Researcher: The target is a DUF7344 domain-containing protein from Natrialbaceae, possibly just one domain of it: MDHNDCNSDGSATEAECYFTNLEGSLSTDAILELLTHPYRRAILQYLIDASDETATIDGVTTHLVDRESRQSDDRSDRDRLEIAIIHIHLPMLSEKGIVEYDVRSREIRYRRHEGLEALLGCLRALDST

The starting design is a 63-residue minibinder: PYYVYRYENMRMYFKDGGYYIEVYDEKNDKRYVFYIKEEDMEDAMYKFYKYIYPYFRKKYGLN

The predicted pose of the binder on its target:
């Protein structure tokens, strides 16, 4: 959803409104929806930590397998996680413009979003306590 | 219905103790509906993409 710039009255706040528009038009509710699932939070953090903000589907899947850790060593557990990543979580992130991914190349690119990163940081801080 | 998942030609909603998955074939203007009796969305999606969709895709010539 595109949103208006700083309203018609805002002269002193025009720079901040401009930054907000440059960061995208995601509603707070949309960001929170994306951040409700631990897999989506883990995917996003992995992408944020990547030096060029890109990753492969295999790399993301391996990362999440390692975070689930308490190993079953069952191949179907990885297949299950990969299916959830490809068919649930990446599509949800892509629909909101947070990632772009190509199933053929199996590459994922993160589209930087400062509001989302701030909220993600808050959620991680809560989990640390 | 209240869709808990919408992406491309796919829609998904919870009803009757399980998940309905609707797949729209634009080329033939047909909608296919699958029901998977799983209360967990990830379980339902896993069963669909692992055991149902590959057969369905081949049988109806979908990509």
């Amino acid at each position: 959803m595109d949103h208006n710039d700083c309203n018609s009255d805002g002269s002193a706040t025009e720079a901040e409104c401009y930054f907000t528009n440059l960061e995208g038009s995601l509603s707070t509710d949309a960001i929170l929806e994306l951040l409700t699932h631990p897999y989506r939070r883990a995917i996003l953090q992995y992408l944020i930590d990547a030096s060029d903000e890109t990753a492969t589907i295999d790399g993301v899947t391996t990362h999440l397998v390692d975070r689930e850790s308490r190993q079953s060593d069952d191949r179907s557990d990885r297949d299950r996680l990969e299916i959830a990543i490809i068919h649930i979580h990446l599509p949800m992130l892509s629909e909101k413009g947070i990632v772009e991914y190509d199933v053929r190349s199996r590459e994922i690119r993160y589209r930087r979003h400062e509001g989302l990163e701030a909220l993600l940081g808050c959620l991680r801080a809560l989990d640390s306590t | 219905p209240y869709y808990v998942y919408r992406y491309e030609n796919m829609r998904m909603y919870f009803k009757d103790g399980g998940y309905y998955i609707e797949v729209y074939d634009e080329k033939n203007d047909k909608r296919y509906v699958f029901y998977i009796k799983e209360e967990d969305m990830e379980d339902a999606m896993y069963k669909f993409y692992k055991y149902i969709y590959p057969y369905f895709r081949k049988k109806y010539g979908l990509n």

How does it sit on the target?

Modeller: It has no reliable placement. All the structures and binding changes here are computed, from a model that assesses predicted interfaces, and none is measured. Each step is compared with the reference, the best design up to that point.

Researcher: In the model, does the binder substitution M45A tighten or loosen the complex?

Modeller: It tightens the modelled complex greatly, and becomes the reference. The binder now has a defined placement, with Ala45 in its helix against target Ile88. Trading long methionine for a single methyl group probably lets the helix approach closely.

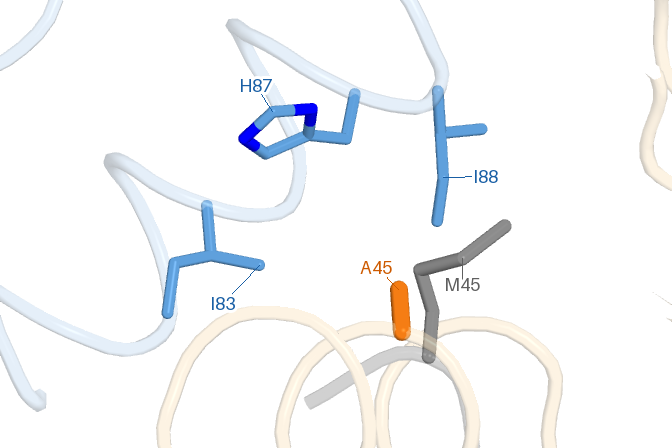
M45A is shown with target Ile83, His87 and Ile88, the old side chain in gray, the new in orange and the target's residues in blue. These views use one predicted model apiece and draw its polar contacts as dashes; the text counts only contacts that most of the models share.

Researcher: Would you keep the Y5R+Y46E variant or drop it?

Modeller: Drop it; predicted binding suffers badly, and no dependable placement remains. Tyr5, in the binder's first strand, lies against target His87 and Pro91 and hydrogen-bonds to the His87 backbone. Binder Tyr46, in the helix, covers target Asp79, Arg80 and Ile83. Charged replacements plausibly spoil this aromatic packing, but either could be responsible.

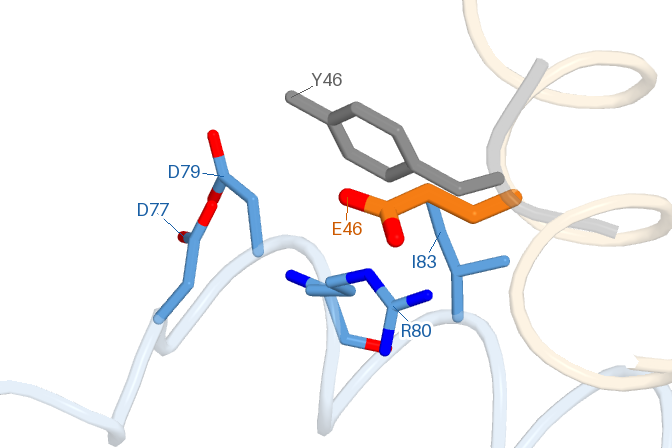
Y46E is laid onto the earlier design's pose, with target Asp77, Asp79, Arg80 and Ile83.

Researcher: Does Y5N+M12I make this a better binder?

Modeller: No, a worse one by prediction. Asn5 keeps the hydrogen bond and the contact with target Pro91 but no longer packs against His87. Binder position 12, in the second strand, has no consistent contact before or after. Elsewhere, binder Tyr3 reaches target Met92 and binder Glu8 hydrogen-bonds to target His87. Losing the ring may outweigh those gains, though neither substitution is isolated.

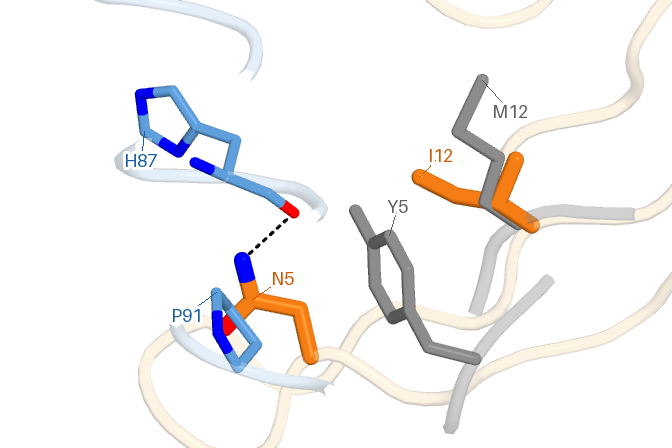
Y5N+M12I appears with target His87 and Pro91, the old binder laid onto the new pose.

Researcher: Tell me whether A45R affects binding.

Modeller: It seems to: predicted binding weakens sharply. Alanine fits against target Ile88, whereas with arginine the binder finds no convincing position. There is probably too little room for a long, charged side chain.

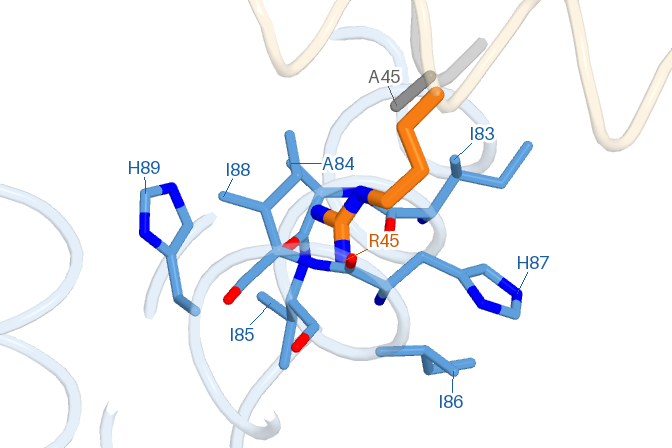
A45R is laid onto the earlier design's pose, with target Ile83 through His89.

Researcher: Does E8K+Y55E tighten or loosen the complex?

Modeller: It tightens the predicted complex, and both substitutions join the reference. In a binder loop, Glu8 has no regular partner, while Lys8 just grazes target Tyr101. Helix position 55 has no lasting contact either way. Binder Tyr5 gains packing with target Met92, and binder Glu42 loses a hydrogen bond to target His37. These contacts don't reveal which substitution helps.

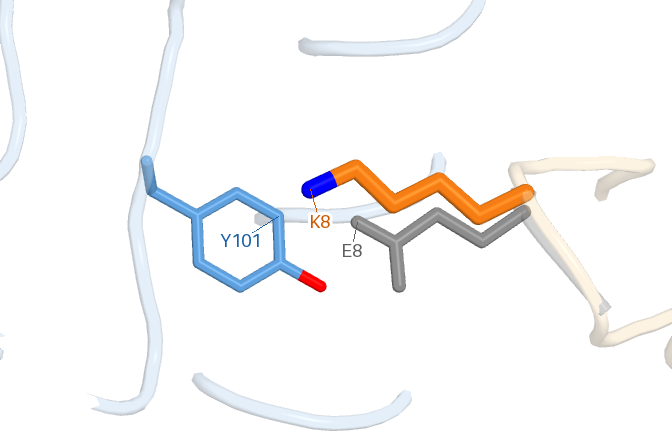
E8K is shown with target Tyr101.

Researcher: Would you keep or drop A45M+E55Y?

Modeller: Drop it; computed binding suffers greatly. Met45 touches target His87 as well as Ile88, and binder Glu42 also reaches Ile88, while position 55 stays unengaged. But binder Val4 loses target Met92, and binder Tyr5 loses both Pro91 and Met92. Given M45A alone, I suspect that bulk at position 45 levers the first strand away.

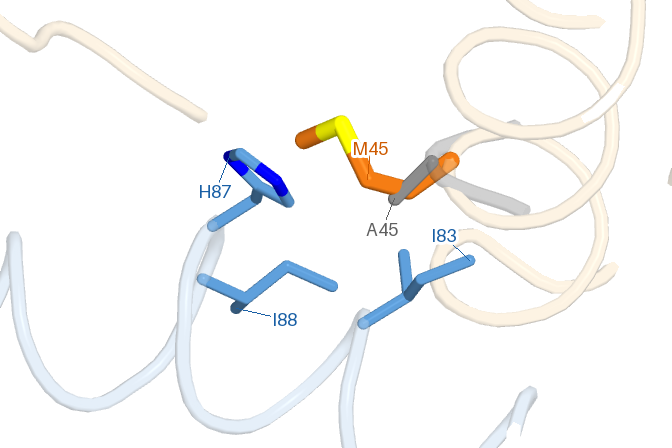
A45M is shown with target Ile83, His87 and Ile88.

Researcher: Does E42R improve the binder?

Modeller: No, it is predicted to be far worse. Glu42, in the helix, rests against target Ala84; with arginine, the binder's placement becomes uncertain. Repulsion from nearby target Arg80 is one possible reason.

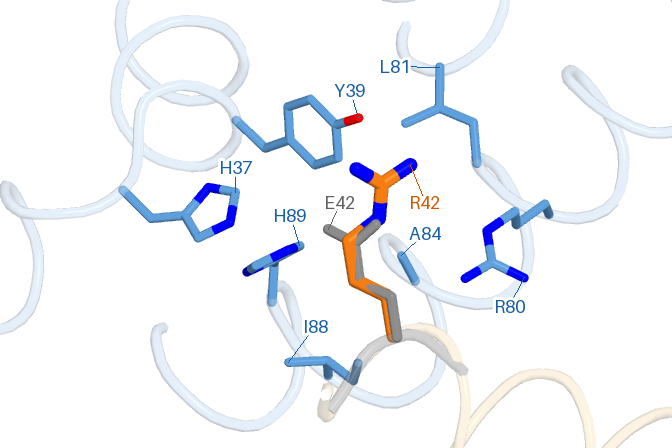
E42R is laid onto the earlier design's pose, with target residues including His37, Arg80, Ala84 and His89.

Researcher: Tell me whether M10R affects how it binds.

Modeller: It seems to: modelled binding improves, so Arg10 enters the reference. Neither side chain at this second-strand position holds a contact with the target, but nearby binder Met12 now meets target Ile88. The effect may be indirect, and the contacts leave its cause open.

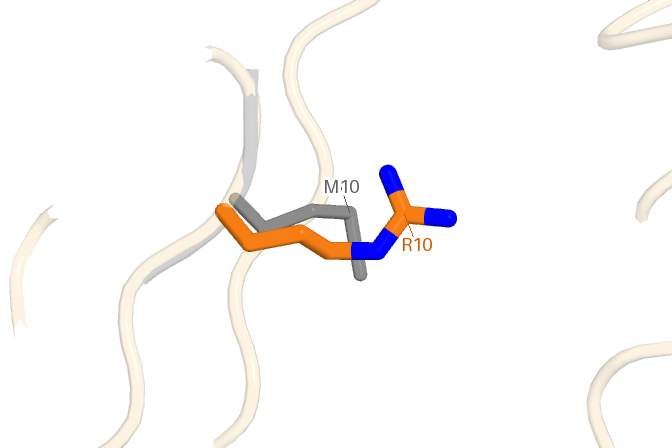
M10R is shown with no target residue close enough to draw.

Researcher: Is the complex tighter or looser with K8E+R11A?

Modeller: Neither; modelled binding is about the same, and the reference stays. Glu8 gives up lysine's faint touch on target Tyr101, and second-strand position 11 has no stable contact in either form. Binder Tyr7 loses target Pro91 and binder Met12 loses target Ile88, so neither contact looks indispensable.

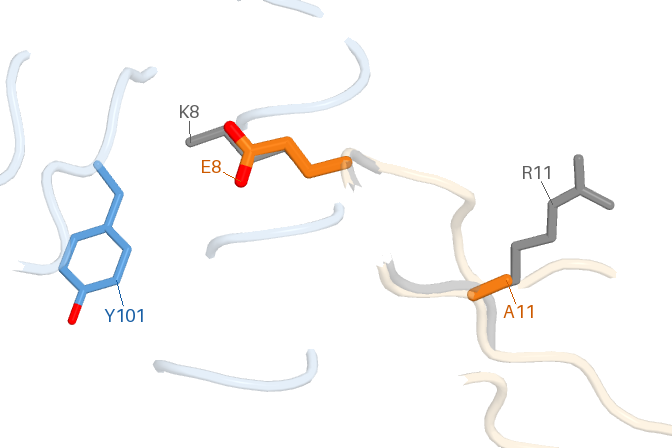
K8E+R11A is shown with target Tyr101.

Researcher: Would you keep R6Y+D43H or drop it?

Modeller: Drop it; predicted binding suffers. Position 6, in the first strand, hydrogen-bonds to target Glu95 through its backbone, and tyrosine preserves that. In the helix, Asp43 forms a salt bridge with target Arg80, while His43 makes no persistent contact. The lost charge pair is the likelier cause, although this step cannot separate the two.

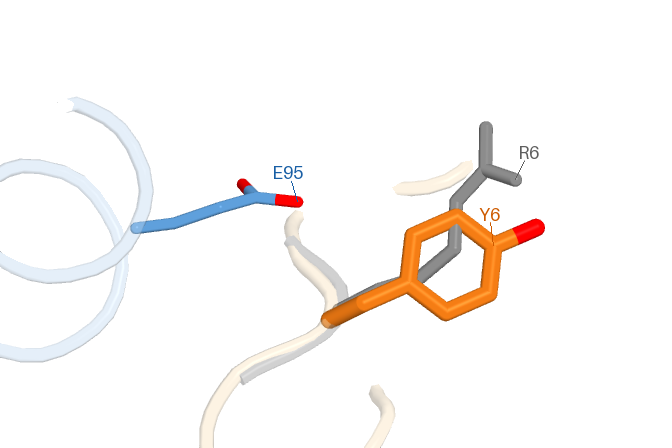
R6Y is shown with target Glu95.

Researcher: Does Y46F make it a better binder?

Modeller: No, the prediction is hardly different, so Tyr46 stays. Phenylalanine lies against the same target residues, Asp79, Arg80 and Ile83. That suggests the ring does the work here and the hydroxyl adds little.

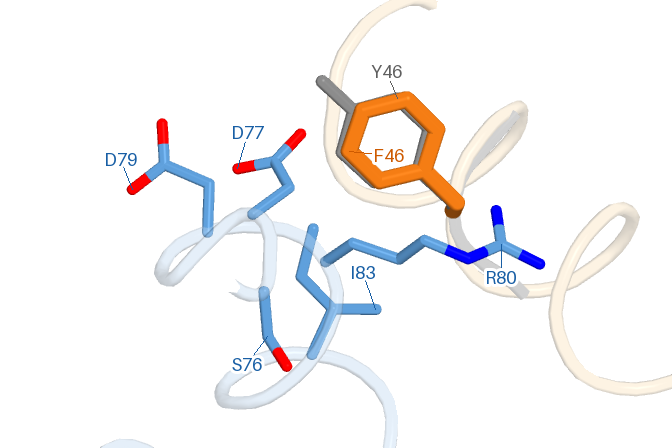
Y46F is shown with target Ser76, Asp77, Asp79, Arg80 and Ile83.

Researcher: Tell me whether Y49K has an effect on binding.

Modeller: It seems to: computed binding is much weaker. Tyr49, in the helix, leans on target Ile83 and His87, and the lysine variant has no trustworthy placement. A flexible, charged chain presumably cannot replace the ring's broad surface.

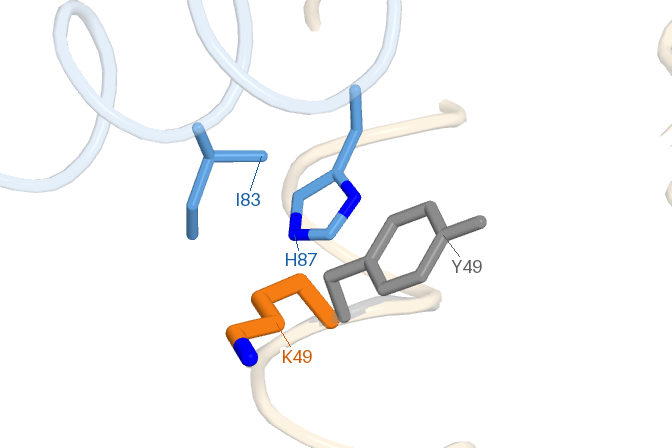
Y49K is laid onto the earlier design's pose, with target Ile83 and His87.

Researcher: Does D40S+E42F tighten or loosen the complex?

Modeller: Neither; predicted binding is about level, and the reference stands. In the loop, Ser40 loses aspartate's glancing contact with target Arg80. Phe42 keeps target Ala84 and adds His37, Ile88 and His89. A large ring evidently fits, but either the extra packing is worth little or the two substitutions offset each other.

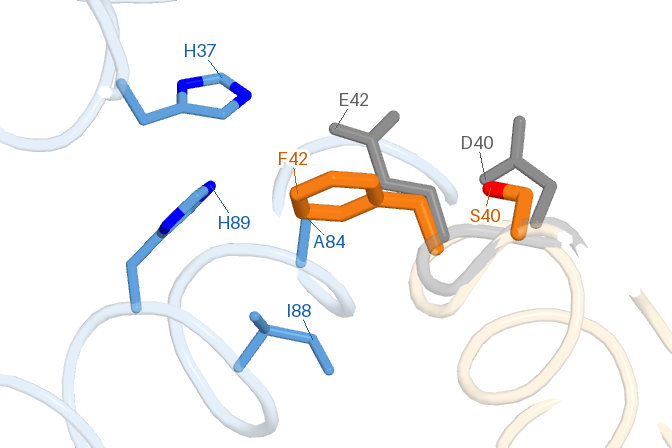
D40S+E42F appears with target His37, Ala84, Ile88 and His89, the old binder laid onto the new pose.

Researcher: Would you keep the Y5F variant or drop it?

Modeller: Either way; predicted binding scarcely shifts, and the reference retains Tyr5. Phenylalanine still covers target His87, Pro91 and Met92 but loses the hydrogen bond to the His87 backbone. Ring packing seems to matter more than that bond, though a new hydrogen bond from binder Glu42 to target His89 could compensate.

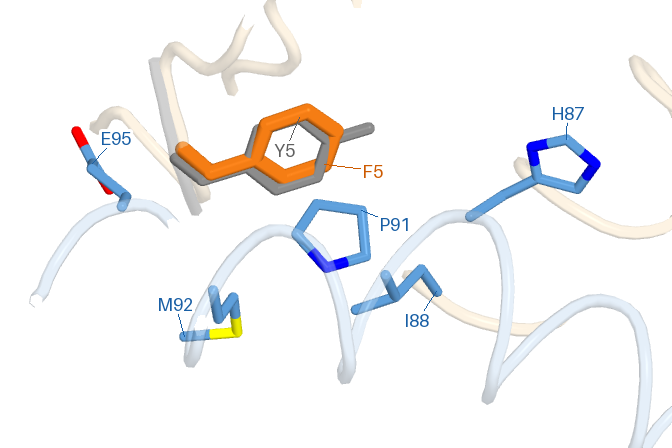
Y5F is shown with target His87, Ile88, Pro91, Met92 and Glu95.

Researcher: Does Y7L+D43N give a better binder?

Modeller: No, a far worse one in the model, with no clear placement. Tyr7, in the first strand, spans target Pro91, Ser94, Glu95 and Tyr101, which leucine may be too small to do. Neutral asparagine cannot reproduce the salt bridge from Asp43 to target Arg80. Either loss, or both, could account for it.

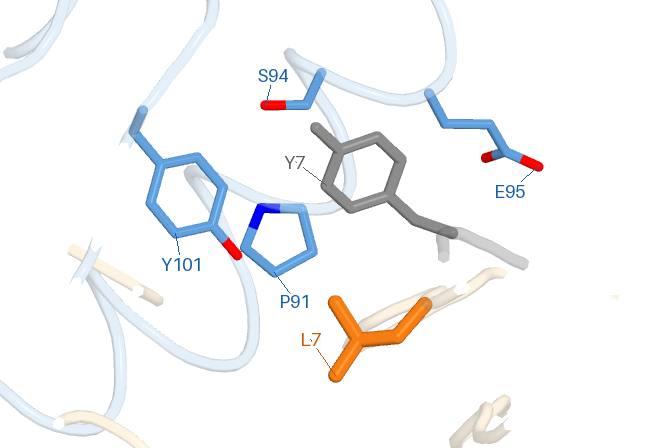
Y7L is laid onto the earlier design's pose, with target Pro91, Ser94, Glu95 and Tyr101.

Researcher: Tell me whether D43W affects binding.

Modeller: It seems to: predicted binding falls steeply. Tryptophan lies against target Arg80 in place of the salt bridge, the binder shifts, and its Val4 loses target Met92. The added bulk may compound the loss of charge.

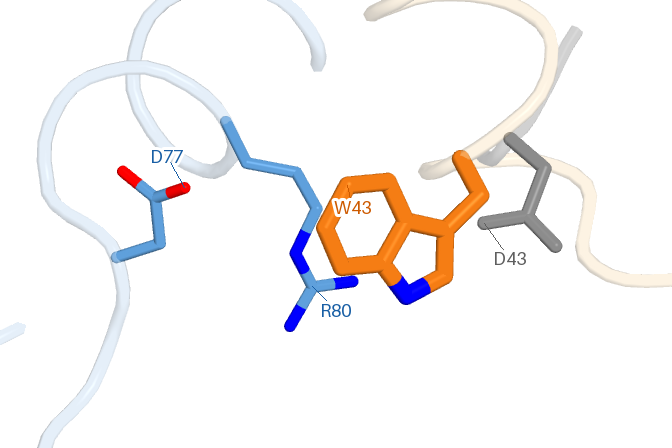
D43W is shown with target Asp77 and Arg80.

Researcher: Does D43Y tighten or loosen the complex?

Modeller: It loosens the modelled complex. Tyrosine only brushes target Arg80. Binder Glu42 gains a hydrogen bond to target His89, but that apparently doesn't make up for the salt bridge.

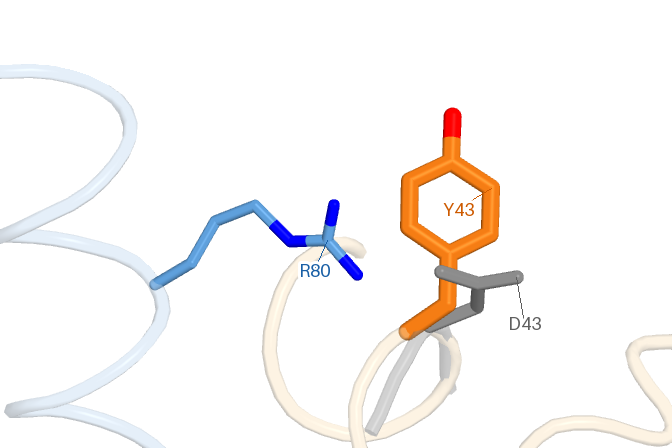
D43Y is shown with target Arg80.

Researcher: Would you keep or drop D43E?

Modeller: Either way; computed binding is much the same, so Asp43 stays. Glutamate preserves the salt bridge to target Arg80. Alongside the other replacements here, this suggests that negative charge matters more than exact length.

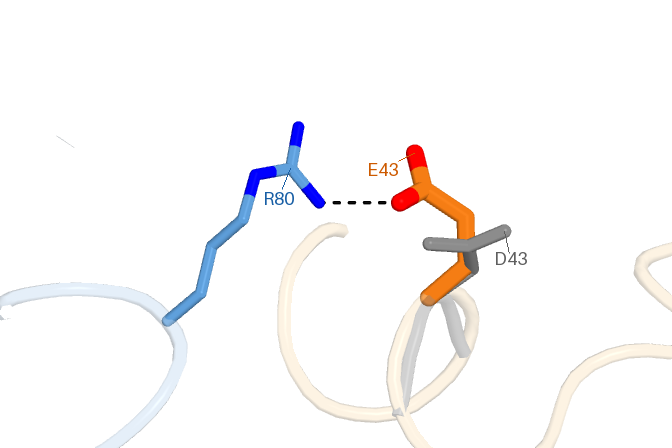
D43E is shown with target Arg80.

Researcher: Does M12Y make this a better binder?

Modeller: No, it is expected to bind far worse. Met12 sits against target Ile88, whereas Tyr12 merely skims His87. Binder Tyr5 loses its packing and hydrogen bond with target His87, bonding to the Met92 backbone instead, and binder Val4 loses Met92. Binder Glu42 gains contacts with target Tyr39 and His89. The rigid ring probably disturbs the neighbouring first strand's fit.

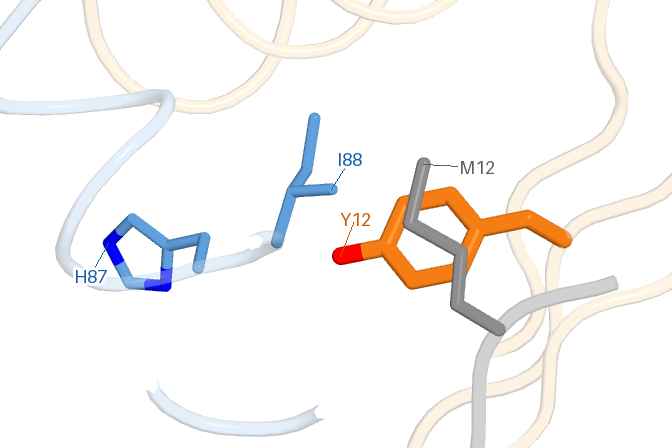
M12Y is shown with target His87 and Ile88.

Researcher: Which design is best overall?

Modeller: The one carrying E8K+M10R+M45A+Y55E. It is predicted to bind far better than the start, with a confidently modelled interface. Its sequence is: PYYVYRYKNRRMYFKDGGYYIEVYDEKNDKRYVFYIKEEDMEDAAYKFYKYIYPEFRKKYGLN

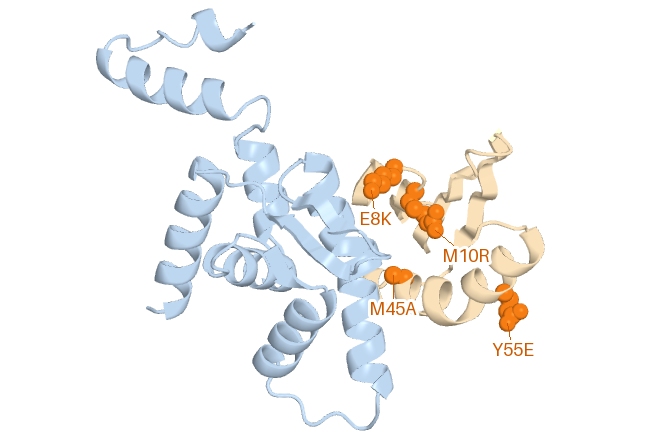
The whole final complex is shown with the target pale blue, the binder pale orange and the side chains that differ from the start as orange spheres.

Researcher: What does this target want from a binder?

Modeller: The predictions favor a helix and a strand fitted closely against the target's helical surface from Asp79 to Glu95. On the binder's helix, they favor a small residue, alanine, at 45 against target Ile88, and aromatic rings at 46 and 49 around target Ile83. Position 43 does best with aspartate or glutamate paired to target Arg80. On the strand, they favor tyrosine or phenylalanine at 5, over target His87, Pro91 and Met92. Binder Tyr7 probably matters too, though it is never changed alone.

The interface also includes binder Val4 against target Met92, the binder's Arg6 backbone bonded to target Glu95, binder Met12 and Met41 against target Ile88, and binder Lys50 paired with target Asp79. Preferences at binder positions 4, 41 and 50 are untested. Binder Arg10, and Lys8 with Glu55, are favored for reasons the contacts leave unclear.

The predictions argue against long side chains at binder position 45, arginine at 42, tyrosine at 12, losing the negative charge at 43, and trading the interface rings for charged or small polar residues. Added contacts alone don't ensure better predicted binding, particularly when they come at the expense of the first strand's fit.